# Side-chain choices in a minibinder against an ascorbate-specific PTS EIIA component

The starting design was a 94-residue minibinder modelled against the ascorbate-specific PTS system EIIA component from Atopobiaceae. All structures and binding effects here were computed, and would need experiments to confirm them.

Target sequence: MLEEVLTEDLVETHYKAVDRDDAVREAGRLLVKKGVAKEEYIEAMIENVKVNGTYIVIAPGIAMPHARPEKGARGIGFALVSLADPVVFGHPKNDPVQLVIALCAIDHQTHLNALSDLAELLSDPVNVEKILQADTPAEVLEVTNRK

Starting binder: GREKLYEQLNILRKRFVKLYNKGYDQVSEKQKEKRMRDLINLMKGALDSDIYFLADYPGLKDMTKEDKDEALREIMKELLEDIGVDDEEFLKVD

Structure prediction before any mutation:
């Protein structure tokens, strides 16, 4: 359930990112601050984008950075950061990005389940619109906890 | 090896078939084409992401970008058949 892994302390609204790496790093900082991930997980996500391309931009305006669990994952958690200004990630069709949802999971099955839950949430464009318009983490959770 | 990859991709594909059918029944006729195309592209992006995660799995680290693109094309072909969509544009891989 998203409500178990996407909590108020993992949400930040209208972050003013200077570039792709800053946006990813900010989402990663939320994971680290909560103790879901170690610092090395942040750099692993950034390196994954550099090495494996922009596949993490999974839909128009939406990036889902993640890394392999052995790169510092300690539990499961989503960090959701809406961006004050859209950021170019380099994806040929889905740029620019307005929403960053960093995923940290401790195994492949948990990762797959988290992807499935997230896709279901994002499949309704009303949900995406409400998340982007939210001014507070609590407003984001009103959308993500409805499922 | 790659049997494990397709086992995981098929789990997600089957969940996406259910998601597609649920969304199809709930979308008004006015917005149906755009909404359902956006949903298919979201599912494709999620499947592509899953392939890249799984490709770091032991026994799969030899997968080239071409291998990953083919896996995406194959799983998308099965998804499109399952949901009754005949549009080869969704099979294109960047």
């Amino acid at each position: 359930m998203l409500e178990e892994v996407l909590t108020e302390d993992l949400v930040e609204t209208h972050y003013k990112a200077v570039d792709r790496d800053d946006a990813v790093r900010e989402a990663g900082r939320l994971l680290v601050k909560k103790g879901v991930a170690k610092e090395e997980y942040i750099e692993a996500m950034i390196e994954n984008v550099k090495v494996n391309g922009t596949y993490i931009v999974i839909a128009p305006g939406i990036a889902m950075p993640h890394a392999r669990p052995e790169k510092g994952a300690r539990g499961i958690g989503f960090a959701l950061v809406s961006l004050a200004d859209p950021v170019v990630f380099g994806h040929p069709k889905n740029d620019p990005v307005q929403l960053v949802i960093a995923l940290c999971a401790i195994d492949h099955q948990t990762h797959l389940n988290a992807l499935s839950d997230l896709a279901e949430l994002l499949s309704d464009p009303v949900n995406v619109e409400k998340i982007l318009q939210a001014d507070t983490p609590a407003e984001v959770l009103e959308v993500t906890n409805r499922k | 090896g790659r049997e494990k990859l397709y086992e995981q991709l098929n789990i997600l594909r089957k969940r996406f078939v259910k998601l597609y059918n649920k969304g199809y029944d709930q979308v008004s006729e006015k917005q149906k084409e755009k909404r359902m195309r956006d949903l298919i592209n979201l599912m494709k992006g999620a499947l592509d992401s899953d392939i890249y995660f799984l490709a770091d799995y032991p026994g799969l680290k030899d997968m080239t970008k071409e291998d990953k693109d083919e896996a995406l094309r194959e799983i998308m072909k099965e998804l499109l058949e399952d949901i009754g969509v005949d549009d080869e544009e969704f099979l294109k891989v960047d």

The binder sat on the target through two helices. On helix 1, Ile11, Leu12, Arg15, Phe16 and Leu19 followed the target helix from Leu112 to Glu120, and Lys22 formed a salt bridge with target Glu120. On helix 2, Leu42 lay among target Ile58, Ala119, Leu122 and Ser123, Asp50 rested against target Leu115, and Phe53 met target Pro69, His108 and His111.

Each mutant was built on and compared with the baseline, meaning the best design so far. Residues belong to the binder unless marked as the target's.

## p.Leu42Thr and p.Leu54His

Together, these helix 2 mutations were predicted to impair binding. Thr42 still touched target Ala119 and Ser123 but no longer reached target Ile58 or Leu122, and Arg35 left target Pro125. His54 lay against target His108, as the leucine had. Lost hydrophobic packing at position 42 seemed the likelier cause, though neither mutation was tested alone. The starting design remained the baseline.

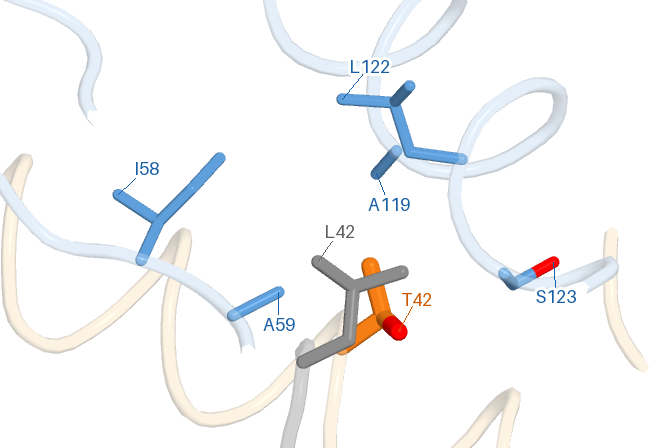
The p.Leu42Thr site near target Ile58, Ala119, Leu122 and Ser123, with the old side chain gray, the new one orange and target residues blue. The close-ups each come from a single predicted structure, whose polar contacts are dashed; only those that persist from model to model count as bonds in the text.

## p.Leu19Tyr

The p.Leu19Tyr variant lost predicted affinity and was dropped. On helix 1, the leucine had covered target Ala119 and Glu120. Tyrosine lay against target Glu120 and Ser123 instead, and the Lys22 salt bridge disappeared, although Arg15 picked up target Ser116. The larger ring may have fitted poorly beside the alanine and disturbed the neighbouring charge pair.

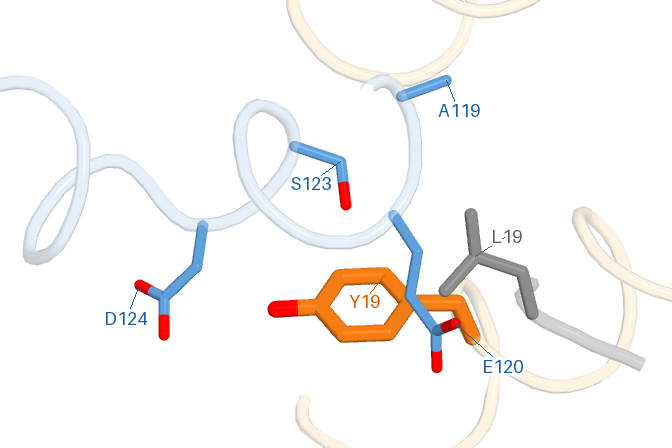
The p.Leu19Tyr site with target Ala119, Glu120 and Ser123.

## p.Asp94Leu

Following p.Asp94Leu, the complex was computed to be less stable, so aspartate stayed. Neither side chain held a steady target contact at this C-terminal position. Elsewhere, Arg15 and Tyr52 gained contacts while Arg35 lost target Pro125. These shifts did not clearly explain the result.

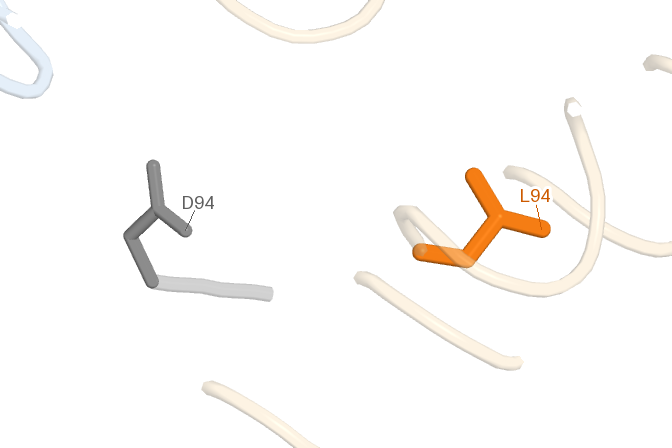
The p.Asp94Leu site, with the old binder overlaid on the new pose and no target residue close enough to draw.

## p.Leu19His and p.Leu42Ala

The predicted consequence of this pair for complex formation was a large loss, and the baseline stood. His19 hydrogen-bonded to target Ser116 and Glu120 but gave up target Ala119. Ala42 retained only target Ala119 from the leucine's former partners. Both helices thus shed nonpolar packing around the same patch, and the new hydrogen bonds apparently could not compensate. How the cost divided between the mutations was unresolved.

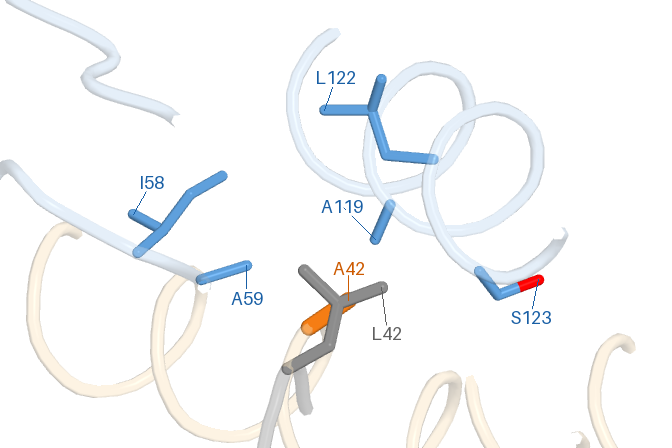
The p.Leu42Ala site with target Ile58, Ala119, Leu122 and Ser123.

## p.Asp50Phe

With p.Asp50Phe, the binder was expected to bind more tightly than the baseline. Aspartate on helix 2 had touched target Leu115, whereas phenylalanine spanned target His111, Leu112 and Leu115. A carboxylate pressed against leucine loses water without gaining a polar partner, so the ring probably removed that penalty while adding hydrophobic contact. This mutant became the baseline.

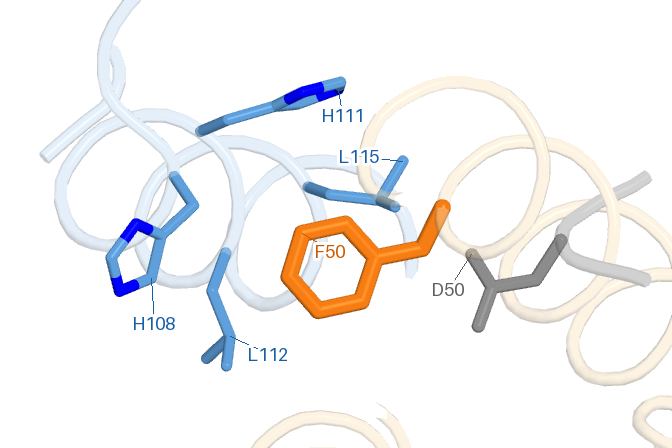
The p.Asp50Phe site with target His111, Leu112 and Leu115.

## p.Ala46Leu

Modelled on the target, p.Ala46Leu was a probable improvement. Alanine, one turn from Phe50, had contacted target Leu115. Leucine reached target Ile58, Met64 and Ala119, although Leu42 lost target Ser123. The longer side chain plausibly filled nonpolar space between the target's loop and helix. It was carried forward alongside Phe50.

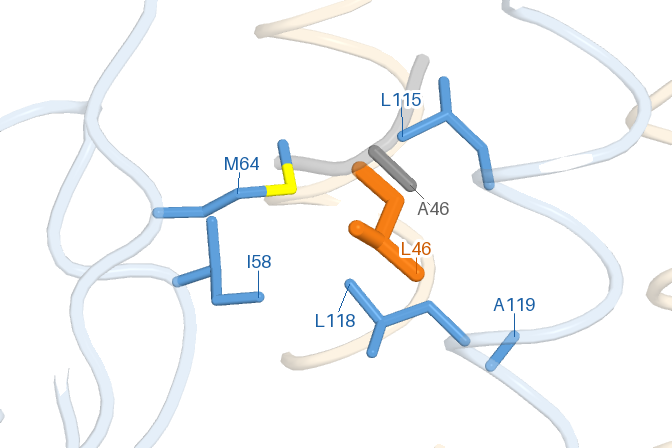
The p.Ala46Leu site with target Ile58, Met64, Leu115 and Ala119.

## p.Asp38Trp and p.Pro58Phe

This double mutant gained predicted affinity, and both mutations joined the baseline. Neither original helix 2 residue had engaged the target steadily. Trp38 lay against target Pro60, Ile62 and Pro125 and hydrogen-bonded to the backbone of target Leu122, a setting suited to an indole's broad face and NH donor. Phe58 met target His108, and replacing proline may also have steadied the helix. Elsewhere, Ser49 gained a hydrogen bond to the backbone of target Tyr55. Neither mutation could be credited alone.

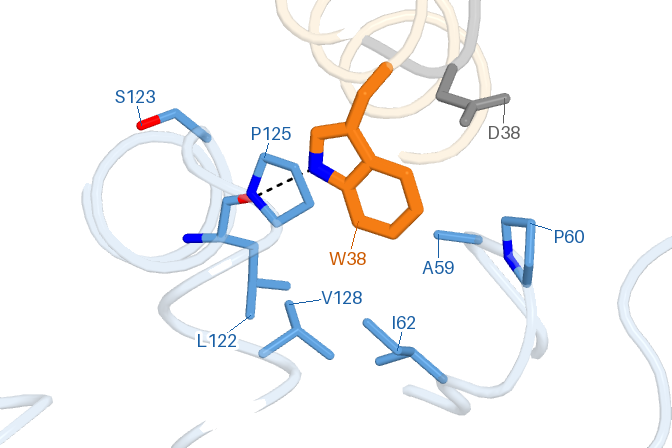
The p.Asp38Trp site with target Pro60, Ile62, Leu122 and Pro125.

## p.Arg35Trp and p.Phe53Thr

After these two helix 2 mutations, the modelled complex was far less stable, and neither was kept. Position 35 only grazed the target before and after. Thr53 held on to target His111 but lost the phenyl ring's contacts with target Pro69 and His108, and the Lys22 salt bridge also went. Removing that ring was the more visible explanation, but a cost from Trp35 could not be excluded.

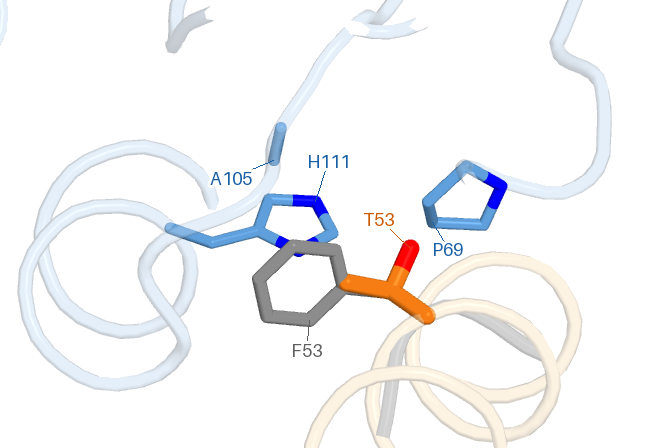
The p.Phe53Thr site with target Pro69, Ala105 and His111, the old binder overlaid on the new pose.

## p.Tyr24Ser

The p.Tyr24Ser mutation made no appreciable difference to predicted complex formation. Neither residue at this loop position made a lasting target contact, which suggested that the ring contributed little to the interface. The baseline kept tyrosine.

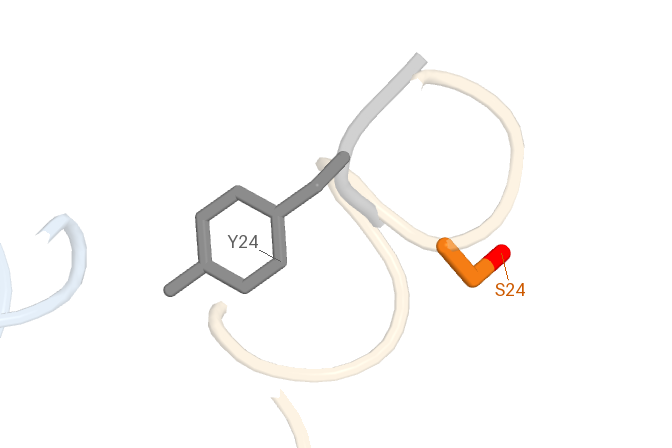
The p.Tyr24Ser site, with the old binder overlaid on the new pose and no target residue near enough to show.

## p.Tyr24Glu

With p.Tyr24Glu, expected binding was on par with the baseline, which stayed unchanged. Glutamate likewise found no steady partner. Trp38 lost target Ile62, Leu42 lost target Ala119, and Ser49 lost its backbone partner at target Tyr55, showing that individual modelled contacts could vanish without an evident penalty.

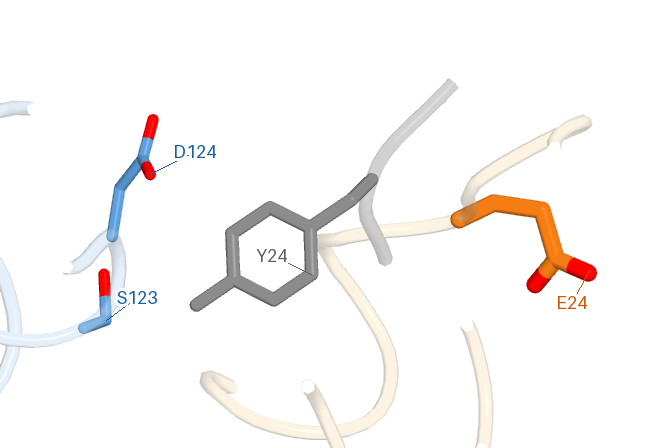
The p.Tyr24Glu site with target Ser123 and Asp124.

## p.Phe53Ser and p.Tyr57His

Against the target, this pair was a predicted impairment and was set aside. The original rings, a turn apart on helix 2, had together covered target Pro69, Asp107, His108 and His111. Ser53 hydrogen-bonded to target His111 and His57 to target His108, but neither touched target Pro69. A salt bridge that Asp94 had by then formed with target Lys93 also disappeared. The polar contacts seemed a poor exchange for broad aromatic packing.

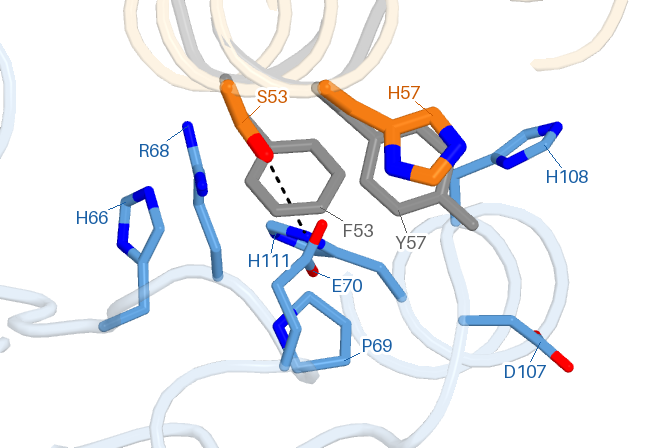
The p.Phe53Ser and p.Tyr57His sites with target Pro69, Asp107, His108 and His111.

## p.Phe58Leu

The p.Phe58Leu variant roughly kept its predicted affinity. Leucine lost the ring's contact with target His108, so that contact appeared dispensable. This hinted that the earlier paired gain came from Trp38, from removing proline, or from both. Phe58 stayed in the baseline.

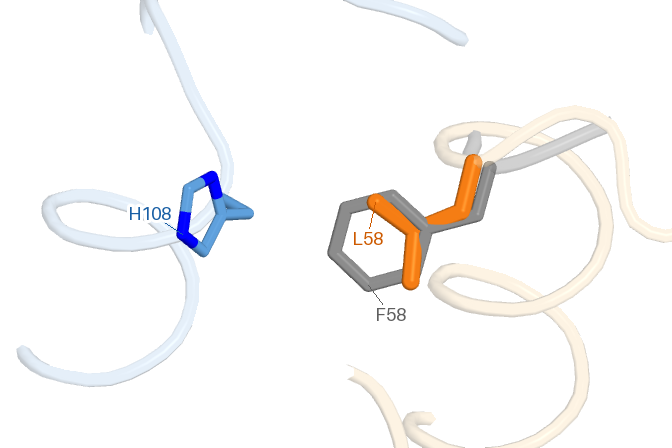
The p.Phe58Leu site with target His108.

## p.Gly45Phe

Following p.Gly45Phe, the complex was predicted to be much less stable, and glycine was retained. Gly45 on helix 2 had only brushed target Ile58. Phenylalanine contacted target Ile58 and Asn94, but Trp38 traded target Ile62 for target Ser123, and Leu42 left target Ala119. Crowding against the target loop was a plausible cause, though similar contact losses had been harmless in p.Tyr24Glu and could not alone explain so large a drop.

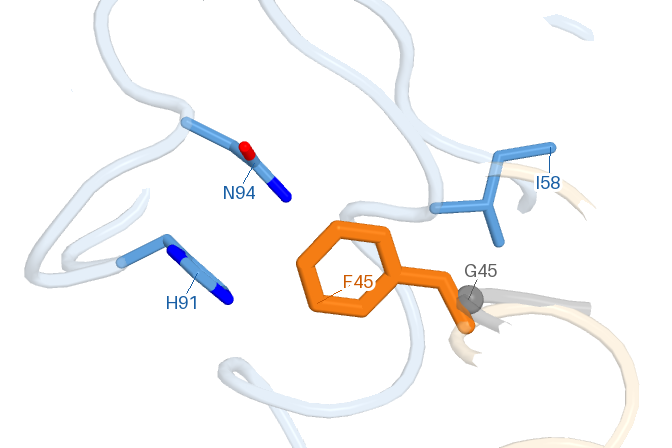
The p.Gly45Phe site with target Ile58, His91 and Asn94.

## p.Trp38Tyr and p.Phe53Tyr

These two swaps had essentially no computed consequence for complex formation, and the baseline stood. Tyr38 preserved the hydrogen bond to the target Leu122 backbone and the contact with target Pro125, while exchanging target Pro60 and Ile62 for target Ser123. Tyr53 kept the phenylalanine's partners, added target His66 and hydrogen-bonded to the backbone of target Asp107. Both sites seemed to tolerate another aromatic, although opposing effects might have cancelled.

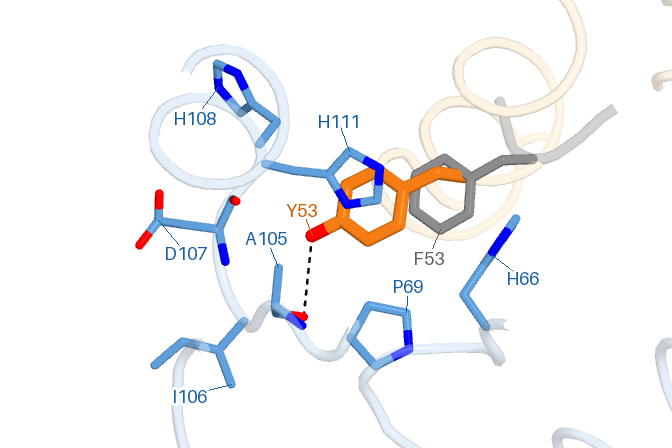
The p.Phe53Tyr site with target His66, Pro69, Asp107, His108 and His111.

## p.Asp56Glu

The p.Asp56Glu mutant was expected to bind about as tightly as the baseline and was not adopted. On helix 2, glutamate still rested against target Arg68 but lacked the aspartate's salt bridge to it. That charge pair may have contributed little, as often happens where water competes for both partners.

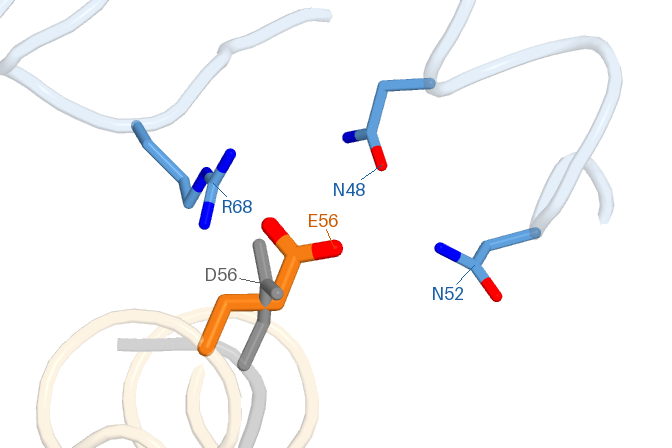
The p.Asp56Glu site with target Asn48, Asn52 and Arg68.

## The design with p.Asp38Trp, p.Ala46Leu, p.Asp50Phe and p.Pro58Phe

The best design overall carried these four mutations, all on helix 2. Its predicted binding was far better than that of the start, and its interface was modelled with confidence.

Final binder: GREKLYEQLNILRKRFVKLYNKGYDQVSEKQKEKRMRWLINLMKGLLDSFIYFLADYFGLKDMTKEDKDEALREIMKELLEDIGVDDEEFLKVD

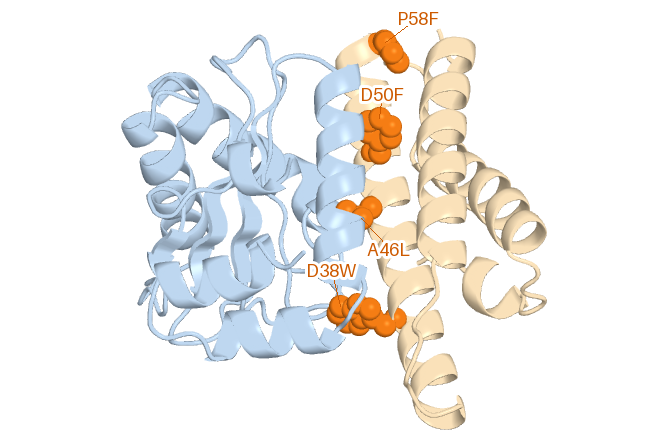
The whole final complex, with the target pale blue, the binder pale orange and side chains that differ from the start as orange spheres.

## What this target wants from a binder

The predictions favored a continuous hydrophobic face along helix 2. The clearest support was for phenylalanine at position 50, against target His111, Leu112 and Leu115, and leucine at 46, against target Ile58 and Ala119. Paired mutations also pointed to leucine at 42, an aromatic hydrogen-bond donor at 38 for the target Leu122 backbone, and large rings at 53 and 57 around target Pro69 and His108. On helix 1, they favored Leu19 over target Ala119, with Lys22 paired to target Glu120.

Positions 24, 56 and 58 tolerated the substitutions tried. The models argued against aspartate at 50, a bulky ring in place of Gly45, tyrosine at 19 and, for unclear reasons, leucine at 94. They also disfavored every pair that put a small or small polar side chain at 42 or 53, even when new hydrogen bonds formed.